# Design review: a helical minibinder for CutA

The target was the divalent-cation tolerance protein CutA from a Thorarchaeota archaeon, and the binder was 66 residues long.

Target sequence: MKEYIIAITTCPEAESYKLAQILVDTKVCACVNIIPSVKSVYNWKGDIITDSEAILFIKTEARFEEMLKSVITKNHSYELPEFIVLKIESGSKDYLEWISANLLMPSS

Starting binder: QSVAEQIKFEIAKNESYLMVVQMQLKPIFDAGDPSEEDLAFIKQLRAKEAELKRKIAEKKAELALQ

Computed backbone of the complex, before any changes:
């Protein structure tokens, strides 16, 4: 049974389109939604920092998680990029099949 | 975007795809007992690997002319 996931990473907005294209081109994912103009608020060395960046919502199958993380790490400007995975509980059959059809898979 | 930057982007895409292909090959070889389906998949992945290596070399030569 195929398990589908959303992987989430953040990056500088200026780099988001290129990173998304690399991810889709390598067929480790089917689709990347780019959410621009995101404000990130976090603690850094005792200070509250506010940054602007983009979120990438990445749709793929769970079996591609390691390869996806490797492509992100290779092409990401941050030394420690955010990488969080959410399981897709359910979705329309046609859409999930479309995700699978756009991944690097052996014929079965 | 400059021609050189566009060529560098194409190299990055092909190098990332090559890494993905190599990551797919490694578990099959490590298992050490490939099925007929595995052997067919290996042949497809090796062909893609060779294609990507050629594209990377061509793009790197093109970049050197910029």
């Amino acid at each position: 049974m195929k398990e589908y996931i959303i992987a989430i990473t953040t990056c500088p907005e200026a780099e988001s389109y290129k990173l998304a294209q690399i991810l889709v081109d390598t067929k480790v994912c089917a689709c990347v939604n780019i959410i621009p103009s995101v404000k990130s608020v976090y603690n850094w060395k005792g200070d509250i920092i506010t940054d602007s960046e983009a979120i990438l919502f990445i749709k793929t199958e769970a079996r591609f998680e390691e390869m996806l993380k490797s492509v992100i790490t290779k092409n990401h400007s941050y030394e420690l990029p955010e990488f969080i995975v959410l399981k897709i509980e359910s979705g329309s059959k046609d859409y999930l099949e479309w995700i699978s059809a756009n991944l690097l898979m052996p014929s079965s | 975007q400059s021609v050189a930057e566009q060529i560098k982007f194409e190299i990055a895409k092909n190098e990332s795809y090559l890494m993905v292909v190599q990551m797919q090959l490694k578990p099959i070889f490590d298992a050490g007992d490939p099925s007929e389906e595995d052997l067919a998949f290996i042949k497809q992945l090796r062909a893609k690997e060779a294609e990507l290596k050629r594209k990377i070399a061509e793009k790197k030569a093109e970049l050197a002319l910029q």

The site on CutA combined helical residues (K18, Q21, I22, D25, T26, R63, E66, M67, S70, V71, K74, N75) with loop residues (K27, V28 and L104 to S107). The binder's first helix made most of the starting contacts, through F9, K13, S16, Y17, M19, V20, M23 and Q24, while F41 on its second helix met target M105. All structures and binding outcomes here were computed, not measured.

## Step 1: F9E/Q24E/E37L/F41M

The binder changes F9E/Q24E/E37L/F41M were expected to reduce affinity sharply, and the complex could not be modelled reliably. F9 had rested against target K18, Q21 and I22, Q24 against M67 and L104, and F41 against M105; E37 had made no lasting contact. Putting glutamates against partly nonpolar surfaces may have been costly, since burying a charge strips away its water. The starting design remained the current lead.

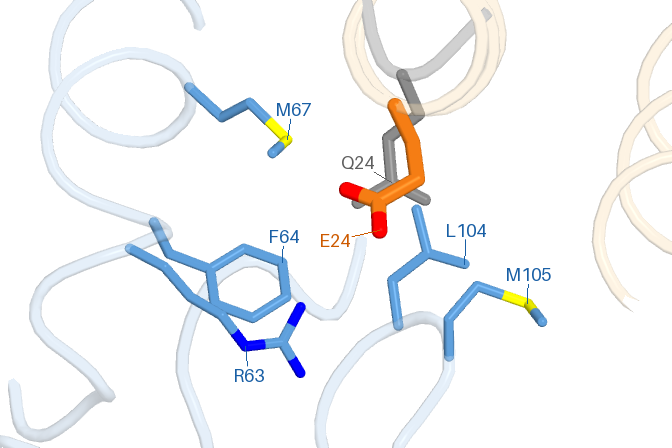
Binder change Q24E near target M67, L104 and M105, with the old side chain in gray, the new one in orange and target residues in blue. These views use one predicted model apiece and draw its polar contacts as dashes; the text counts only contacts that most of the models share.

## Step 2: Y17H/M19F

Y17H/M19F was expected to hurt binding and was not kept. Binder Y17 had lain against target T26 and L104, whereas the smaller histidine only grazed D25 and T26. F19 kept methionine's target partners, S70, V71 and K74. Elsewhere, binder M23 lost target E66 and Q24 lost M67, and new contacts from V20 and F41 apparently did not compensate.

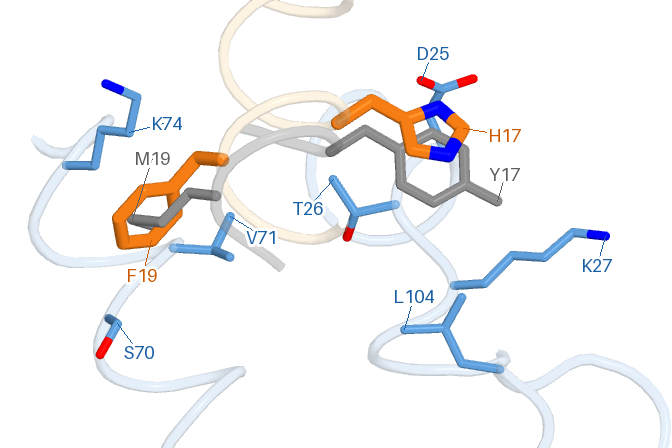
Binder changes M19F and Y17H among target D25, T26, S70, V71, K74 and L104.

## Step 3: F9M/S16L/Y17F/M23A

A large drop in affinity was expected from F9M/S16L/Y17F/M23A, which gave no dependable binding arrangement and was discarded. Leucine could not reproduce binder S16's hydrogen bond to target N75, and alanine was probably too short to span target E66, M67 and S70 as M23 had. With two aromatic contact residues also altered, no single cause could be assigned.

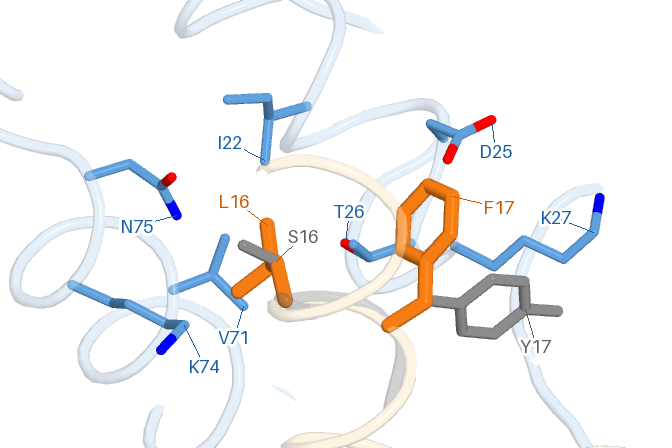
Binder changes S16L and Y17F, overlaid on the earlier design's pose, near target I22, T26, V71 and N75.

## Step 4: E5L/F9E/I11L/S16T

E5L/F9E/I11L/S16T was expected to hurt badly, and the binder's placement became uncertain. Binder E5 and I11 had not engaged the target consistently, so suspicion fell on the other two positions. Glutamate removed F9's ring from target I22, while threonine added a methyl group beside the hydroxyl that had bonded to target N75. The current lead stood.

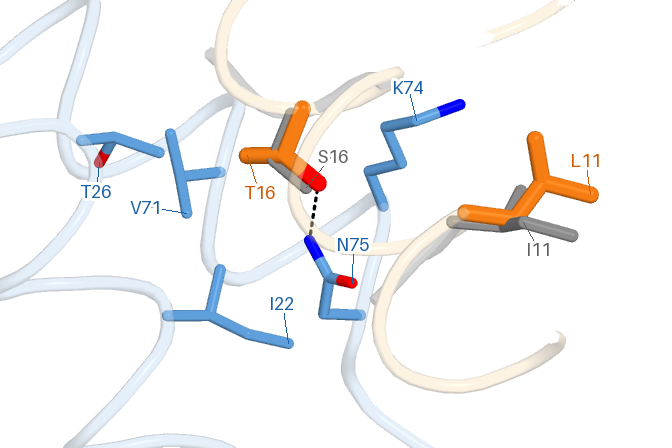
Binder changes S16T and I11L, with target I22, T26, V71 and N75.

## Step 5: Q1D/M19F/Q24T/F41N

Q1D/M19F/Q24T/F41N was expected to leave affinity essentially unchanged, so it was not adopted. Binder D1 gave up a faint touch on target K18, and F19 kept the same partners. T24 retained target L104 but not M67, and N41 still reached M105. Binder L45 gained target L104, while V20 lost V28 and M23 lost E66 and S70. In this combination, an aromatic ring at binder position 41 appeared dispensable.

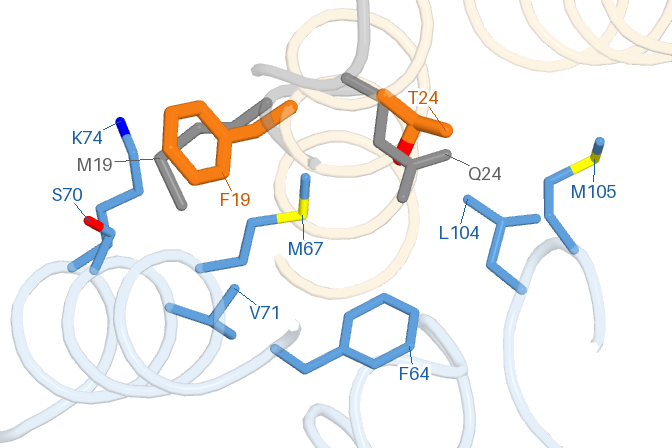
Binder changes M19F and Q24T near target M67, S70, V71, K74 and L104.

## Step 6: M19F/Q24I

The pair M19F/Q24I was expected to reduce affinity and was set aside. Binder I24 kept glutamine's contacts with target M67 and L104 and added M105, a seemingly good nonpolar match. However, binder M23 again lost target E66 and S70. The rigid F19 ring, one helical turn away, may have disturbed it, although step 5 had shown the same losses without a net penalty.

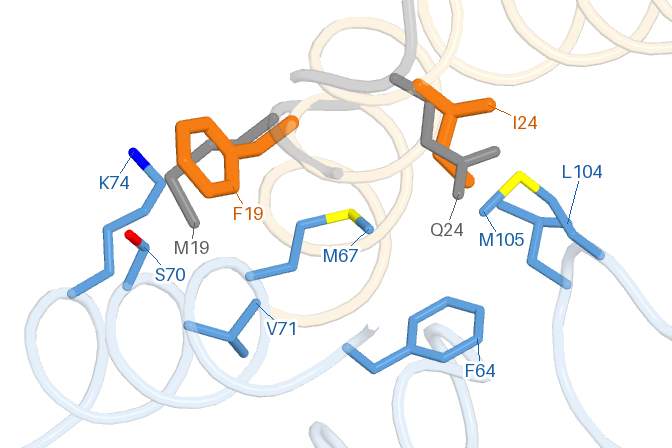
Binder changes Q24I and M19F beside target M67, S70, V71, L104 and M105.

## Step 7: F9E/M23A

F9E/M23A was expected to hurt severely; it yielded no trustworthy complex and was dropped. The pair removed large hydrophobic side chains from opposite ends of the binder's main contact surface: F9 over target K18, Q21 and I22, and M23 over target E66, M67 and S70. At least one probably served as an anchor.

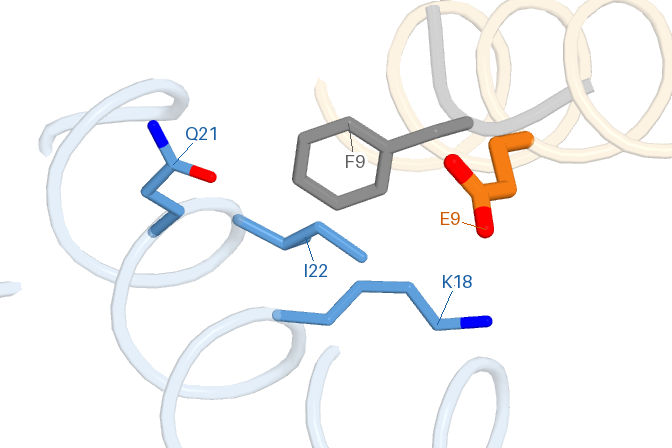
Binder change F9E facing target K18, Q21 and I22.

## Step 8: E15M/V20I

For E15M/V20I, the expectation was a steep reduction in affinity, with the docking left unresolved. Binder E15 had only brushed target K74, though their opposite charges may have attracted. Binder V20 had sat against target V28, where isoleucine's extra carbon may not have fitted. Both explanations remained tentative, and neither change was kept.

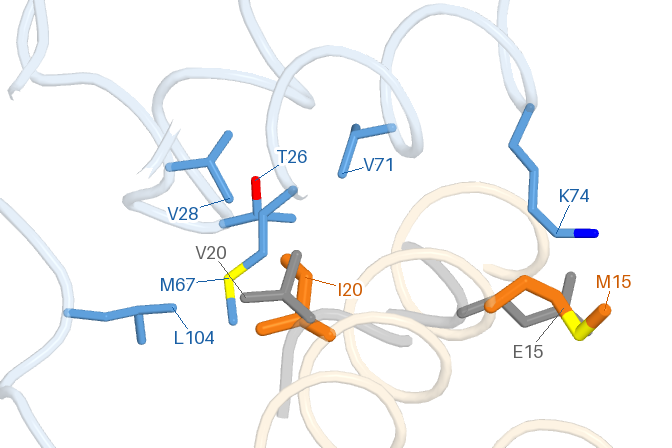
Binder changes V20I and E15M near target T26, V28, M67 and K74.

## Step 9: Q1F/Y17D/E37Y/F41Y

Q1F/Y17D/E37Y/F41Y was expected to hurt greatly, and no reliable complex emerged, so the current lead stayed. Binder Q1 and E37 had contributed little or no contact, and Y41 added a hydroxyl to the ring that had met target M105. Y17D was the likeliest problem: it replaced a broad ring over target T26 and L104 with a short acid near the like-charged D25.

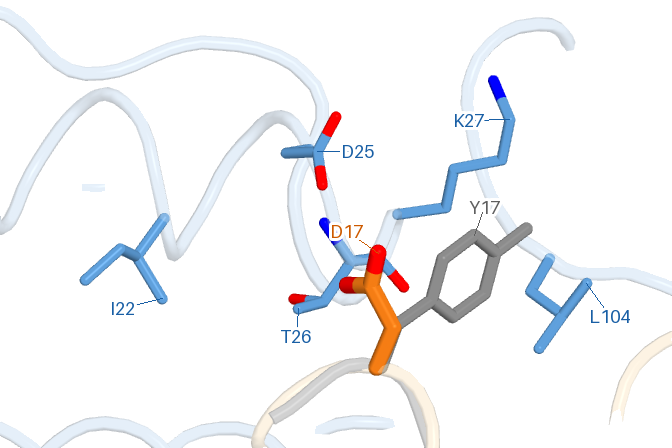
Binder change Y17D, superimposed on the earlier design's pose, near target D25, T26 and L104.

## Step 10: F9M/A12K/S16E/Y17E

Affinity was expected to fall sharply with F9M/A12K/S16E/Y17E, which lacked a settled binding position and was discarded. Binder A12 had just skimmed target I22 and N75, and S16 had hydrogen-bonded to N75. Long, charged replacements may have crowded that spot, while the rings at binder positions 9 and 17 were lost too.

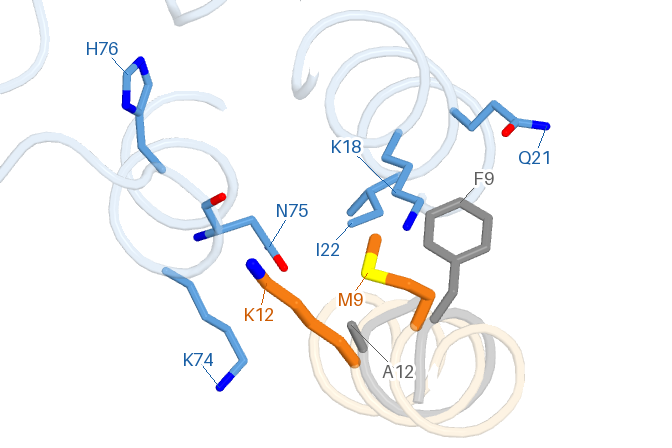
Binder changes F9M and A12K, laid over the earlier design's pose, with target K18, Q21, I22 and N75.

## Step 11: E37Y/F41L

E37Y/F41L was expected neither to help nor to hurt appreciably, and the current lead was retained. Binder L41 preserved the contact with target M105, as suited another hydrophobic side chain. Y37 reached target P106 and S108, which glutamate had not, but only glancingly. Binder M23 lost target E66 at no evident overall cost.

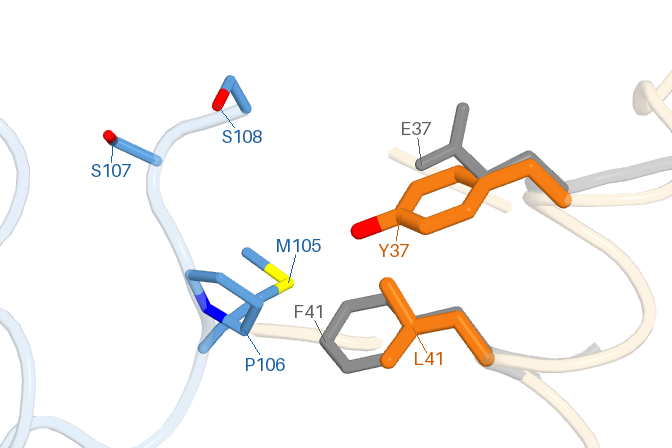
Binder changes F41L and E37Y along the target loop from M105 to S108.

## Step 12: V3P/Y17F/F29Y/Q44E

V3P/Y17F/F29Y/Q44E was expected to enhance affinity and became the current lead. Binder F17 kept target T26 and exchanged L104 for K27; a ring without a hydroxyl may have suited the nonpolar stem of that lysine. Binder E44 lightly touched target M105, where Q44 had made no consistent contact. Positions 3 and 29 stayed off the interface. No change could be credited individually, and all four were carried forward.

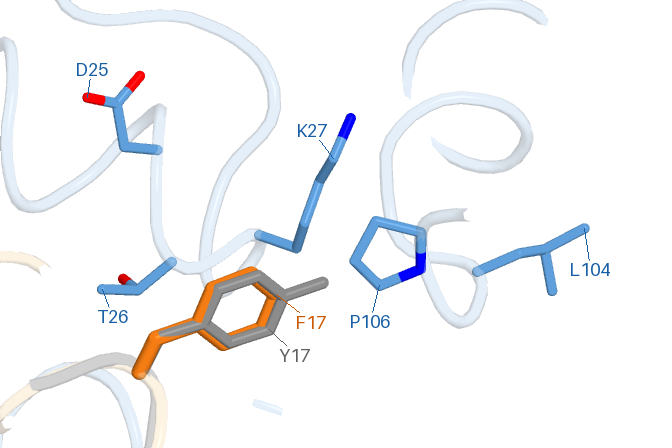
Binder change Y17F near target T26, K27 and L104.

## Step 13: M19F/E44L

On the new background, M19F/E44L was expected to reduce affinity substantially and was not kept. Binder F19 still met target S70, V71 and K74, but M23 lost M67 and S70, while V20 picked up M67. Binder L44 gave up glutamate's light touch on target M105. The recurring disturbance of M23 hinted at crowding by F19, but did not explain why this penalty was so large.

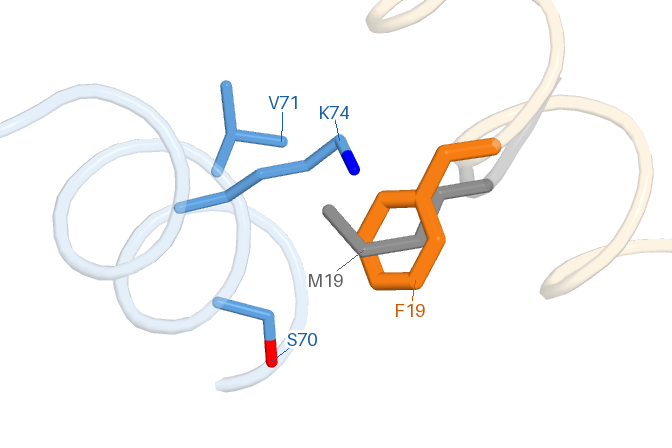
Binder change M19F against target S70, V71 and K74.

## Step 14: F17H/M19F/V20A/L45A

F17H/M19F/V20A/L45A was expected to hurt heavily, leaving the binding mode undetermined and the current lead in place. Histidine offered target T26 and K27 a smaller, more polar ring, and alanine shortened the side chain that had met target V28. Together with M19F, these changes plausibly spoiled the central packing. Binder L45 had not been in regular contact with the target.

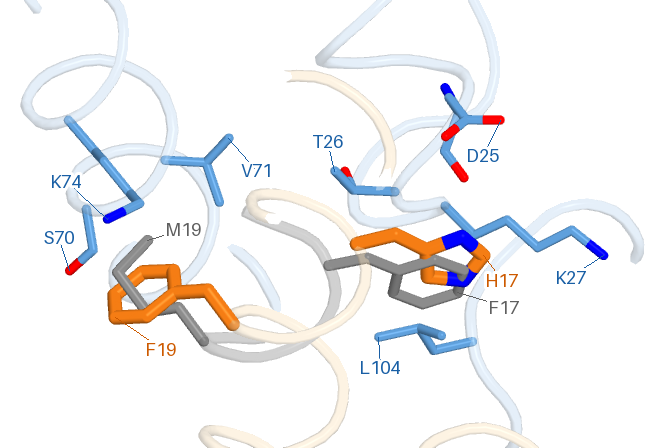
Binder changes M19F and F17H among target T26, K27, S70, V71 and K74.

## Step 15: A12Y/K13Y

A12Y/K13Y was expected to reduce affinity greatly and was dropped. Binder Y12, like alanine, only grazed target N75. Y13 kept lysine's contacts with target I22 and D25 and hydrogen-bonded to D25. Binder E15 gained a salt bridge to target K74 and V20 gained T26, while F9 lost Q21 and Q24 lost M67. These exchanges did not clearly explain the outcome, though removing a positive charge beside target D25 may have contributed.

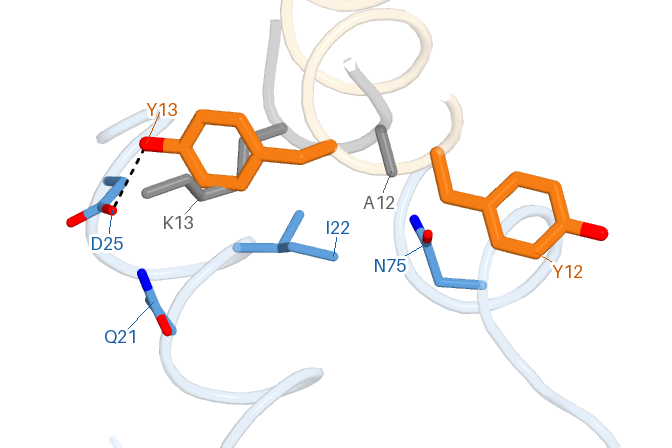
Binder changes K13Y and A12Y near target Q21, I22, D25 and N75.

## Step 16: L25I/P27K

L25I/P27K was expected to enhance affinity greatly, and both changes entered the current lead. Neither original residue had engaged the target, and I25 did not either. Binder K27, however, hydrogen-bonded to the backbone of target R63. On the second helix, F41 gained target L104, and E44 hydrogen-bonded to S107, including its backbone. Proline lacks the amide hydrogen that a regular helix needs, so replacing it may also have improved how the helices sat. The two changes were not tested separately.

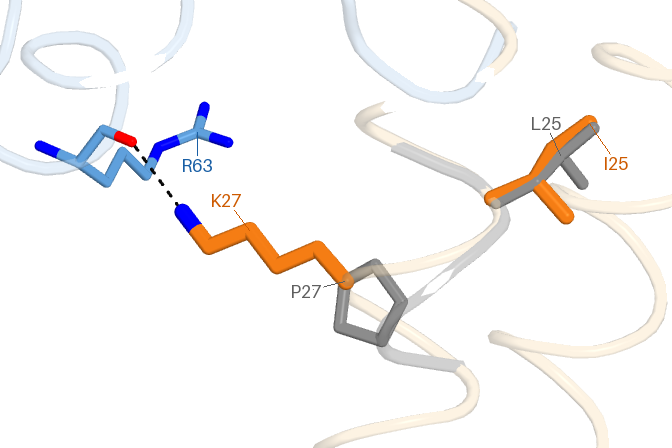
Binder changes P27K and L25I, shown with target R63.

## Step 17: S16T/M23T/F41A/E44Y

S16T/M23T/F41A/E44Y was expected to hurt markedly and was not adopted. Binder T16 traded the hydrogen bond to target N75 for contacts with I22, T26 and V71, and T23 retained only M67. A41 merely skimmed target M105, where phenylalanine had covered L104 to P106, and Y44 lost the hydrogen bonds to S107. Binder M19 and Q24 also lost contacts. Gains by binder F17, V20 and V21 apparently could not offset such widespread losses.

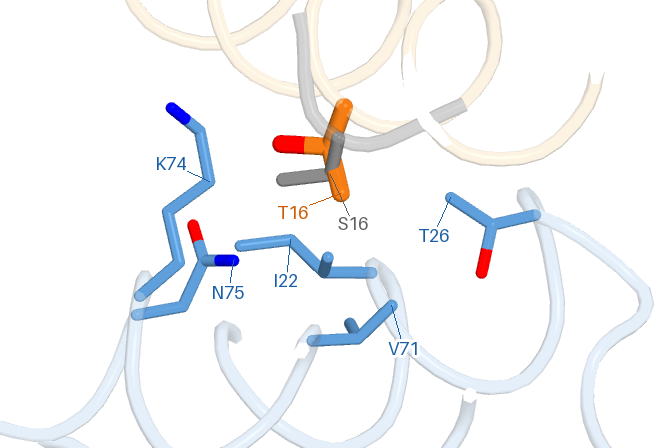
Binder change S16T among target I22, T26, V71 and N75.

## Step 18: E15S/F17D

With E15S/F17D, a major loss of affinity was expected, and the complex could not be placed with any certainty. Serine removed the binder's negative charge near target K74. Aspartate removed the ring from target T26 and K27 and, as in step 9, probably put an acid too close to D25. Neither change was kept.

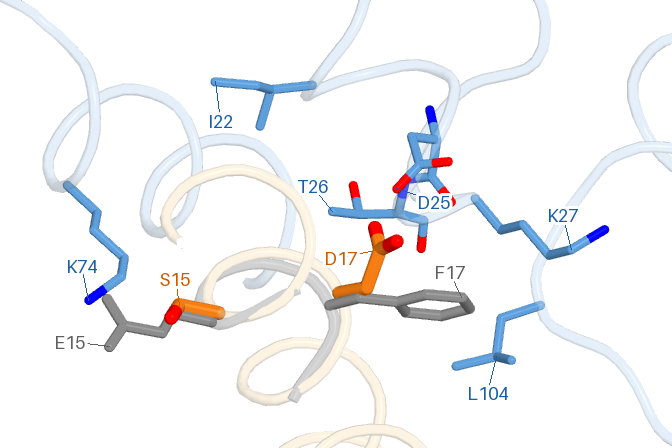
Binder changes F17D and E15S, overlaid on the earlier design's pose, near target D25, T26, K27 and K74.

## The final design: V3P/Y17F/L25I/P27K/F29Y/Q44E

The best design overall came from step 16 and included the changes from step 12. Its interface was modelled with confidence, and it was expected to bind far more strongly than the starting binder.

Final binder: QSPAEQIKFEIAKNESFLMVVQMQIKKIYDAGDPSEEDLAFIKELRAKEAELKRKIAEKKAELALQ

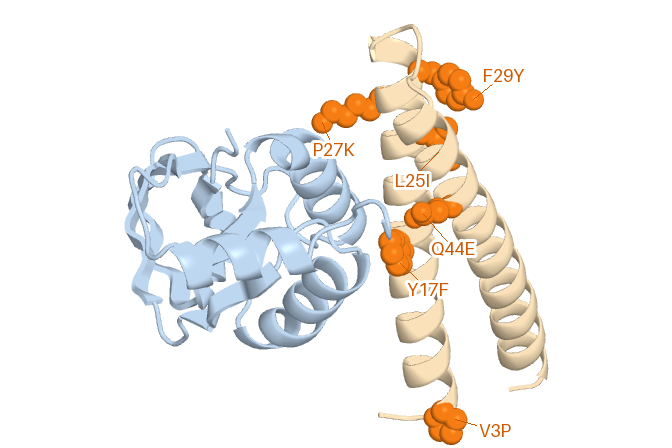
The whole final complex, with the target in pale blue, the binder in pale orange and side chains that differ from the start as orange spheres.

## What the predictions favored at this site

The predictions favored a hydrophobic stripe along the binder's first helix: F9 over target K18, Q21 and I22; an uncharged aromatic ring, F17, over T26 and K27; a compact V20 against V28; and flexible methionines, M19 and M23, across the target helix bearing M67, S70 and V71. Polar side chains completed that face, with binder K13 beside target D25, a small S16 bonding to N75, Q24 against M67 and L104, and K27 reaching the backbone of R63.

On the second helix, binder F41 and L45 supplied nonpolar cover for the target loop around L104, and E44 supplied hydrogen bonds to S107. Position 41 had tolerated leucine and asparagine in the starting background.

The predictions disfavored combinations with acids at binder positions 9 or 17, histidine at 17, short side chains at 23, or more bulk at 12, 16 or 20. Phenylalanine at 19 never appeared in an improved design, and removing the helical proline at 27 accompanied the largest predicted gain. Because every step combined changes, these preferences remained inferences about individual positions.